Biochemist: The target is the ABM domain-containing protein from Sordariomycetes, and the binder is a 76-residue minibinder.
Target sequence: MSASKPELAFQVTIHLAPEDVDKFLEISRPAFERIKSEPGLTFFELYRSPEDPGALSWSEKWTESIEYILQEHVNKDYMKEYLAATEPMFTKPREVKFLNPIGPPFYYQKA
Starting binder, our first template: SEEELKREITKLFVRAMQSPEGFRELLERYGSLSPEQQEIARKQLRFLYNSYLLFMKQPDAPGRVAIKRAFLPDDQ

Modelled complex:
């Protein structure tokens, strides 16, 4: 039985022109596929805002620390390519929050 | 050790980006370092600052501006 490890979560919000959302998803797809290969990534999901059609958000959970994200992850080639390709599409700066999951009983996912 | 200092500075950098209290902790710890250790800390802070810009790109984040002014004076 493996011991529970503190997880890092971060939440991202980006702001696009509404007509660019599909283009963003196409351009970013290789990065979101590649990131699934990272041993430390345990979860991600993208969301679209019903009240702001150009706003996209997503959550990620990692077994790595914020230190790893800033020191290693964002400096990987595929991450740099993703950031460079998508950043010109943003109408506002990217918003990111680094969070720690509180853990049980404040986590639940139905099978 | 230098690696231990870098890890500590990285944790303080993150806290400084999140709150004024975190920034004060970074200043306090930095002020307690020898001049040689301060040089190590500044190099690490510059690396972290650049990584933060790649990922966050929040030009007006108060912690970002404060760290740049306090530790990275020749960035402009």
């Amino acid at each position: 039985m493996s011991a529970s490890k503190p997880e890092l979560a971060f939440q991202v919000t980006i702001h696009l022109a509404p007509e660019d959302v599909d283009k963003f998803l196409e351009i970013s797809r290789p990065a979101f596929e590649r990131i699934k290969s990272e041993p430390g990534l345990t979860f991600f999901e993208l969301y679209r805002s019903p009240e702001d059609p150009g706003a996209l958000s997503w959550s990620e959970k990692w077994t790595e620390s914020i230190e790893y994200i800033l020191q290693e992850h964002v400096n990987k080639d595929y991450m740099k390519e993703y950031l460079a390709a998508t950043e010109p599409m943003f109408t506002k700066p990217r918003e990111v929050k680094f969070l720690n999951p509180i853990g049980p009983p404040f986590y639940y996912q139905k099978a | 050790s230098e690696e231990e200092l870098k890890r500590e500075i990285t944790k303080l950098f993150v806290r400084a980006m999140q709150s004024p209290e975190g920034f004060r902790e970074l200043l306090e710890r930095y002020g307690s370092l020898s001049p040689e250790q301060q040089e190590i800390a500044r190099k690490q802070l510059r690396f972290l600052y650049n990584s933060y810009l790649l990922f966050m790109k929040q030009p007006d984040a108060p912690g970002r501006v404060a760290i740049k002014r306090a530790f990275l004076p020749d960035d402009q």
The structures and the verdicts here are all computed; nobody has measured an affinity. What is the expected binding outcome of L54A, relative to the template?

Structural biologist: Likely impaired, so the template stays as it is. Binder L54 sits on helix 3 and packs against K80 on a target helix. The model finds no dependable placement for A54. Alanine is much smaller, so a loss of nonpolar contact is a plausible reason.

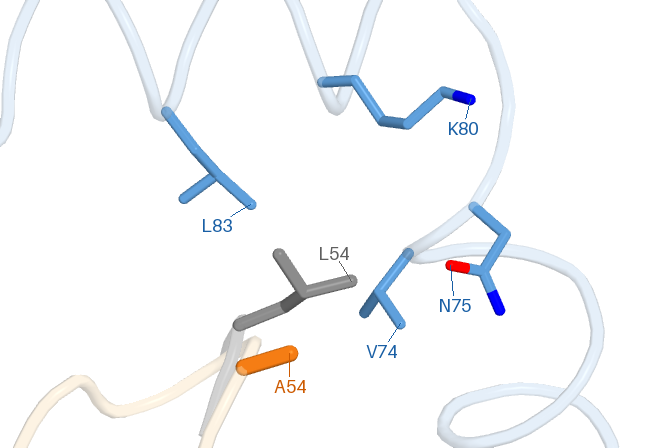
L54A, with the old side chain gray, the new one orange and the target's V74, N75, K80 and L83 blue. Here and below, any dashes link polar atoms that lie close in one sampled model; only those that persist from model to model count as bonds in the text.

Biochemist: The next step is a double mutation on helix 3, S51A+M56V. How would you characterise its impact on the bound state?

Structural biologist: The bound state is predicted to be destabilised, and neither mutation is kept. In the template, the side chain of binder S51 hydrogen-bonds to the backbone of target L70 and to target N75, and it also packs on L70. Binder M56 packs on V96 and F98, on the target's strands. Alanine cannot make the serine's side-chain hydrogen bonds, which may contribute, but the two mutations came together and neither can be blamed alone. The new side chains have no reliable modelled position.

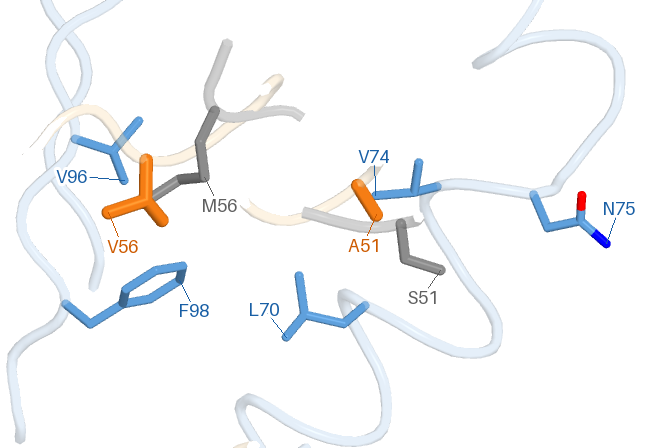
S51A+M56V, shown with the target's L70, V74, N75, V96 and F98.

Biochemist: Back to position 54, this time with a larger side chain. Does L54F leave the target bound more firmly than the template does?

Structural biologist: No, less firmly, according to the prediction, and leucine stays. It is the same leucine that packs on target K80, and the phenylalanine's position cannot be modelled with confidence. Since a smaller and a bulkier side chain both rank worse here, the site may be sensitive to size in both directions.

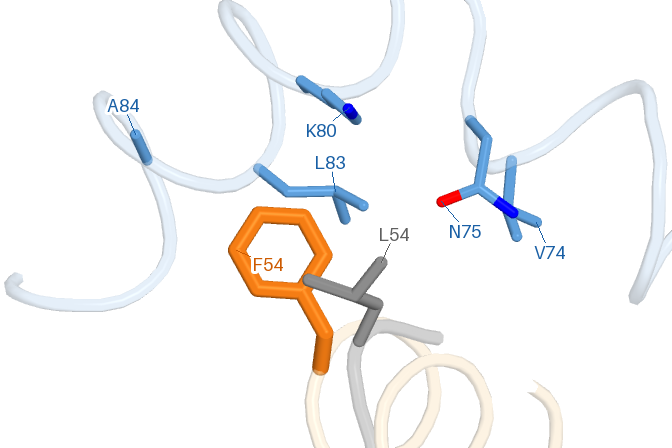
L54F, shown with the target's V74, N75, K80, L83 and A84.

Biochemist: Now helix 1. Compare the F13L variant with the template: which is expected to bind the target more tightly?

Structural biologist: The template, by prediction, so F13 is retained. Binder F13 packs on target L70, a helix residue. Leucine is also nonpolar, but it is smaller and lacks the aromatic ring, which could mean less contact with L70. Its own pose is uncertain, so that remains an inference.

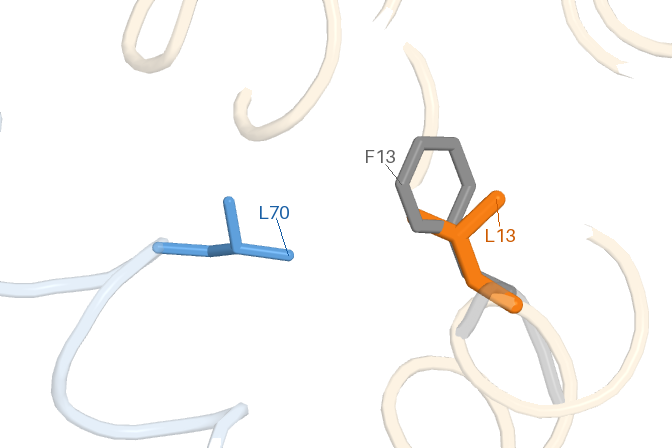
F13L, laid onto the earlier design's pose, with the target's L70.

Biochemist: Take M56G on helix 3, as a single mutation. What binding outcome do you expect relative to the template?

Structural biologist: Likely impaired, and the template is unchanged. Binder M56 packs on target V96 and F98. Glycine has no side chain to offer them, and it also tends to loosen a helix; either could matter. The model gives no trustworthy pose for G56.

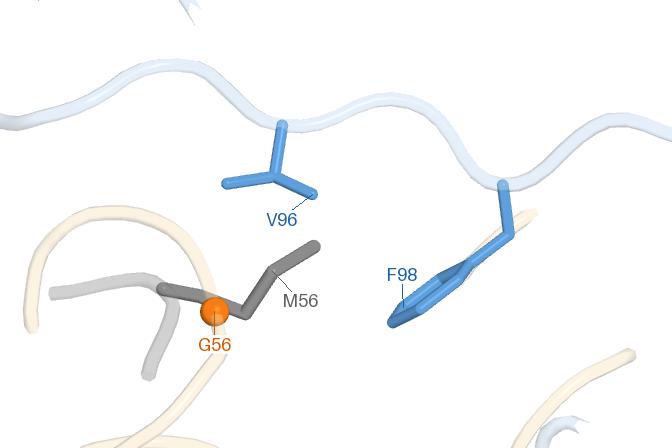
M56G, laid onto the earlier design's pose, with the target's V96 and F98.

Biochemist: And F55Y, next door on the same helix? What does it do to the bound state?

Structural biologist: The bound state is predicted to be essentially unaltered, and F55 stays in the template. The phenylalanine packs on target F10, V74, V96 and F98, while its backbone hydrogen-bonds to R94 in a target loop. Tyrosine keeps V74, F98 and the backbone bond but no longer packs on F10 or V96. Elsewhere, binder Q58 gains a hydrogen bond to the backbone of target V96. These losses and gains may roughly cancel.

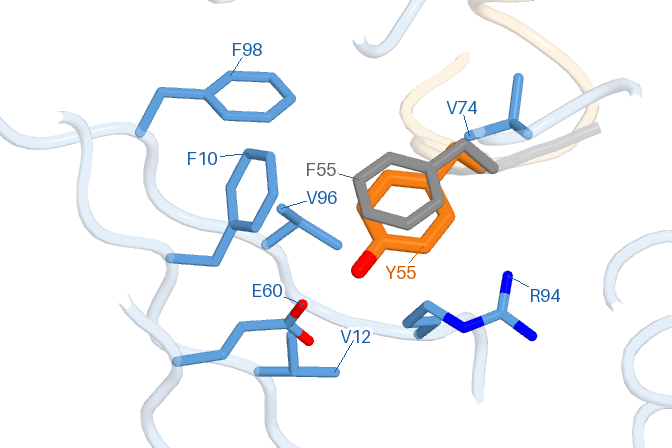
F55Y, shown with the target's F10, V12, E60, V74, R94, V96 and F98.

Biochemist: Position 56 again, now with alanine. Does M56A hold the target more firmly than the template?

Structural biologist: Yes, more firmly, in the prediction, and M56A is carried forward. A56 still packs on target V96, though the contact with F98 goes. Nearby, binder Y52 now packs on target L70, and the backbone hydrogen bond to target R94 passes from F55 to L54. A small nonpolar side chain seems to suffice here, perhaps because it lets its neighbours settle differently.

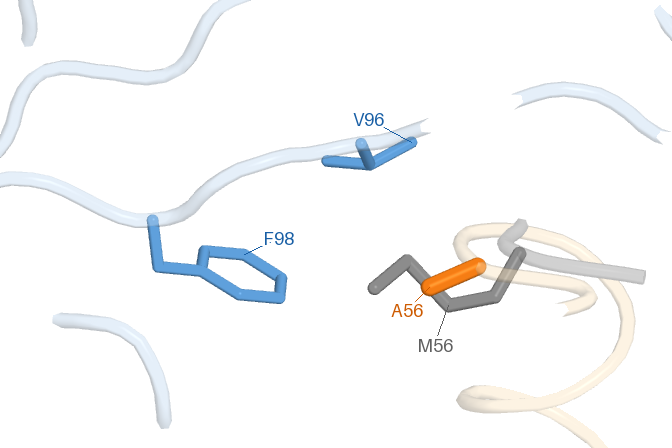
M56A, shown with the target's V96 and F98.

Biochemist: With M56A in the template, consider F47V, also on helix 3. Which of the two is expected to bind more tightly?

Structural biologist: The template, and by a large predicted margin, so F47 remains. Binder F47 packs on Q71 and N75, both on a target helix. Valine is much smaller and has no ring, so it probably covers less of that surface. Its placement is not modelled reliably.

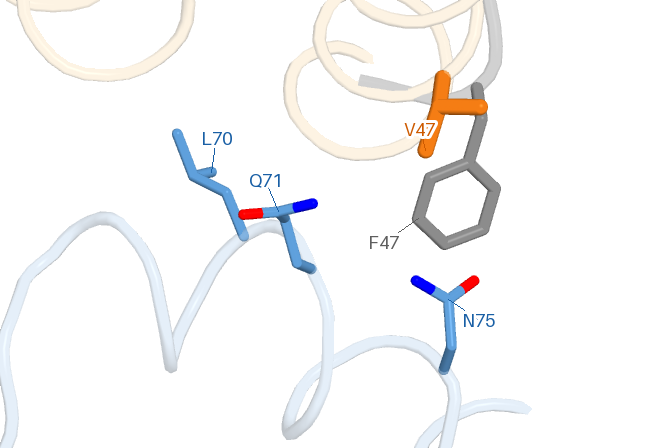
F47V, shown with the target's L70, Q71 and N75.

Biochemist: On helix 1, position 13 comes up once more. What is the expected outcome of F13A?

Structural biologist: Likely strongly impaired relative to the template, which keeps F13. The phenylalanine's partner is target L70, and alanine leaves very little side chain to meet it. No confident position emerges for A13. Leucine at this position also ranked worse, which fits a need for bulk.

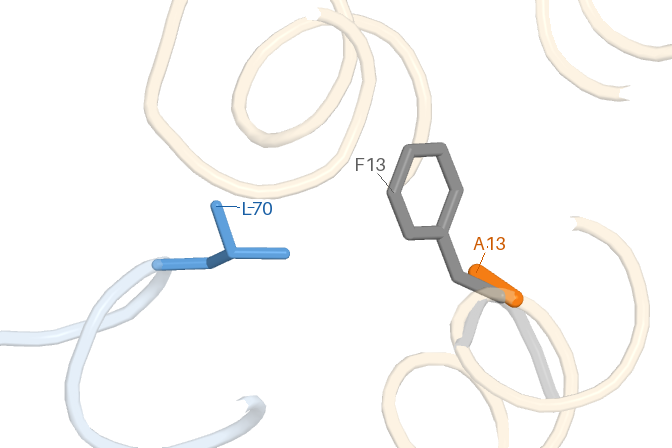
F13A, laid onto the earlier design's pose, with the target's L70.

Biochemist: How about a larger aromatic at position 55? What does F55W do to the bound state?

Structural biologist: It is predicted to be destabilised, so the template holds. Here F55 packs on target F10, I69, V74, V96 and F98, a largely nonpolar group. Tryptophan is nonpolar enough for such company but bulkier, and it may simply be too big. Its modelled pose is not dependable.

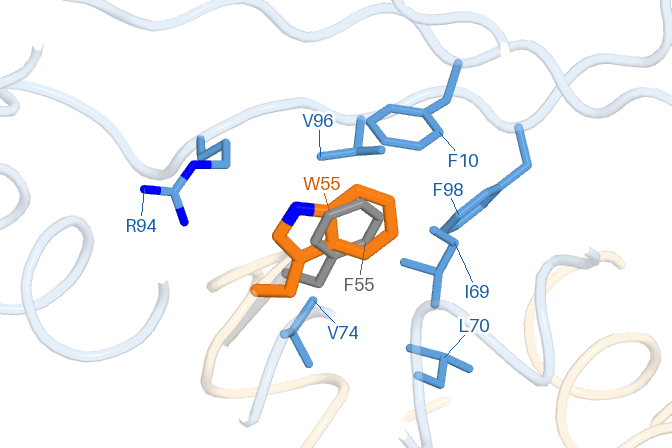
F55W, shown with the target's F10, I69, L70, V74, R94, V96 and F98.

Biochemist: Then F55L, which gives up the ring. Does it leave the target bound more firmly than the template?

Structural biologist: Yes, the prediction says more firmly, and F55L joins M56A in the template. L55 packs on target V74 and F98 but loses F10, I69 and V96, while neighbouring L54 gains packing on V74. That is fewer contacts at position 55, so the contact list alone doesn't account for the gain. A smaller nonpolar side chain at least suits these surroundings.

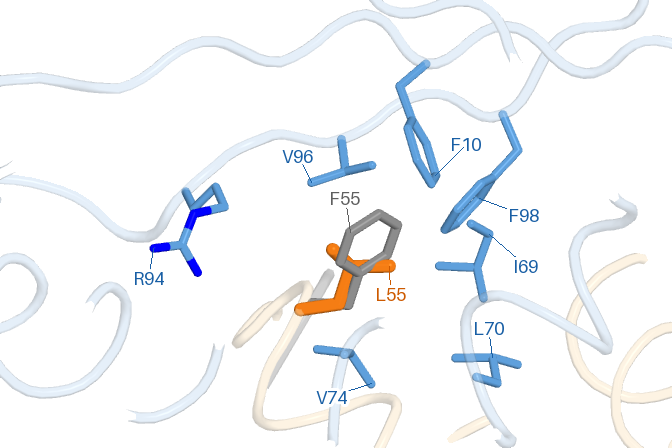
F55L, shown with the target's F10, I69, L70, V74, R94, V96 and F98.

Biochemist: Next, a charge reversal on helix 3, E39R. Which is expected to bind more tightly, the variant or the template?

Structural biologist: Neither; they look equivalent in the prediction, and E39 stays. Neither the glutamate nor the arginine makes a lasting contact with the target, so even a reversed charge appears to matter little there.

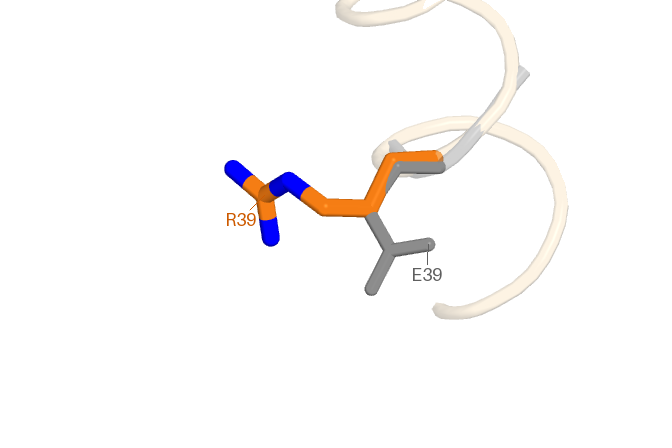
E39R, where no target residue is close enough to be drawn.

Biochemist: Another charged residue on that helix: L48K. What outcome is expected?

Structural biologist: Likely impaired, and severely, so L48 is kept. Binder L48 makes only light contact with target L70 and Q71, yet the position is evidently sensitive. Putting a positive charge near nonpolar L70 is a plausible cause. The lysine itself has no settled pose.

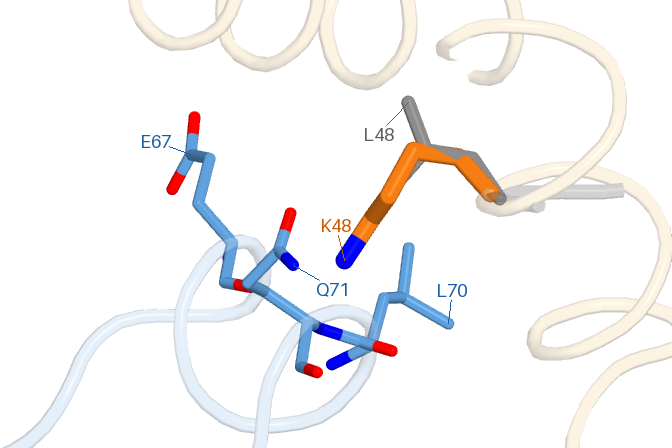
L48K, laid onto the earlier design's pose, with the target's E67, L70 and Q71.

Biochemist: Position 47 returns with F47T. How does the bound state respond?

Structural biologist: It is predicted to be heavily destabilised, and the template keeps its phenylalanine. F47 packs on target Q71 and N75. Threonine, like valine before it, is small and has no ring; it is also more polar. Since both replacements fare very badly, lost bulk is the likelier common thread. T47 has no confident placement either.

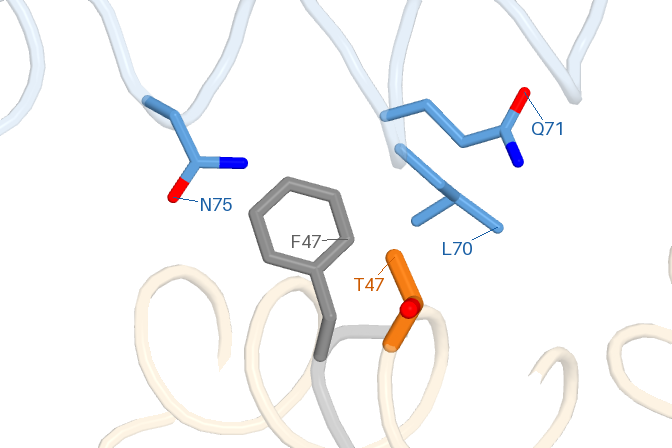
F47T, shown with the target's L70, Q71 and N75.

Biochemist: On helix 1, does K11Y bind the target more firmly than the template?

Structural biologist: No, less firmly, by prediction, and K11 remains. Binder K11 packs on target E67, and the tyrosine only grazes it. Lysine and glutamate carry opposite charges, so losing that attraction may be part of the cost.

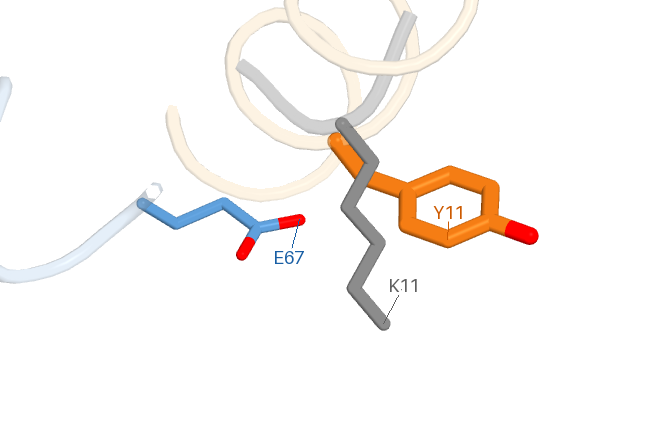
K11Y, shown with the target's E67.

Biochemist: Now helix 4, with R64I. Compare it with the template: which should bind more tightly?

Structural biologist: The R64I variant, by prediction, and it enters the template. Neither side chain holds a steady contact with the target. Elsewhere, binder L55 picks up target F10 and I69, while Y52 loses L70 and L54 loses V74. The effect must be indirect, and these mixed shifts don't really explain it.

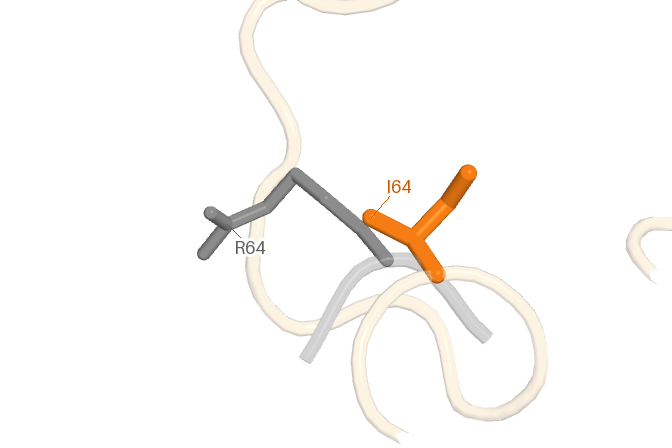
R64I, where no target residue is close enough to be drawn.

Biochemist: The next step pairs K57G with A61N, both in the loop after helix 3. What is the expected outcome relative to the template?

Structural biologist: Likely improved, and both mutations are carried forward. Binder K57 only skims target E87, P93 and R94; G57 still skims E87 and R94. Position 61 has no steady target contact before or after. Nearby, binder Q58 gains packing on target P93. Glycine's flexibility may help the loop adjust, but the pair was never split, so neither gets the credit.

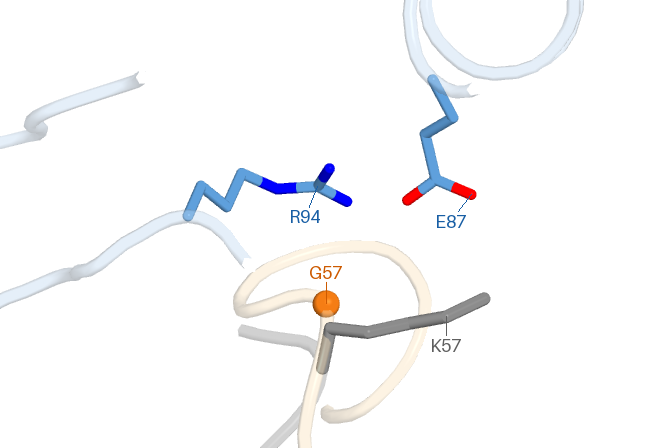
K57G, shown with the target's E87 and R94.

Biochemist: Which design finishes as the best?

Structural biologist: The one from that last step, carrying F55L, M56A, K57G, A61N and R64I. It is predicted to be far better than the starting binder.
Final binder: SEEELKREITKLFVRAMQSPEGFRELLERYGSLSPEQQEIARKQLRFLYNSYLLLAGQPDNPGIVAIKRAFLPDDQ

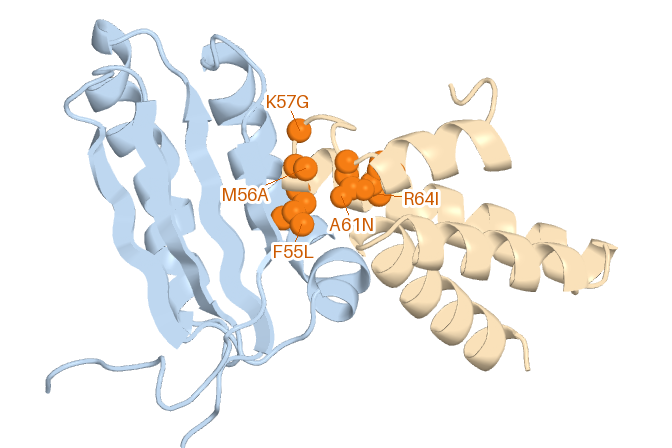
The whole final complex, with the target pale blue, the binder pale orange and the side chains that differ from the start shown as orange spheres.

Biochemist: So what does this target want from a binder?

Structural biologist: The predictions favor a nonpolar face on helices 1 and 3. Position 13 wants phenylalanine against target L70, and position 47 wants phenylalanine against Q71 and N75; smaller replacements rank worse at both. Position 54 favors leucine over alanine or phenylalanine. At 55, beside F10, I69, V74 and F98, leucine ranks best, tyrosine merely matched phenylalanine, and tryptophan was too much. At 56, near V96, alanine is favored over methionine, and glycine is disfavored; valine was tried only alongside S51A, so its verdict is open.

Polar groups have their places too. Keeping S51 looks prudent for its hydrogen bonds to N75 and the backbone of L70, though its loss was never tested alone. Lysine at 11 suits E67 better than tyrosine does. Avoid a positive charge at 48. Away from the contacts, position 39 tolerates a charge reversal, while R64I helps for reasons the contacts leave unclear. The K57G+A61N loop is worth keeping as a pair until someone separates the two.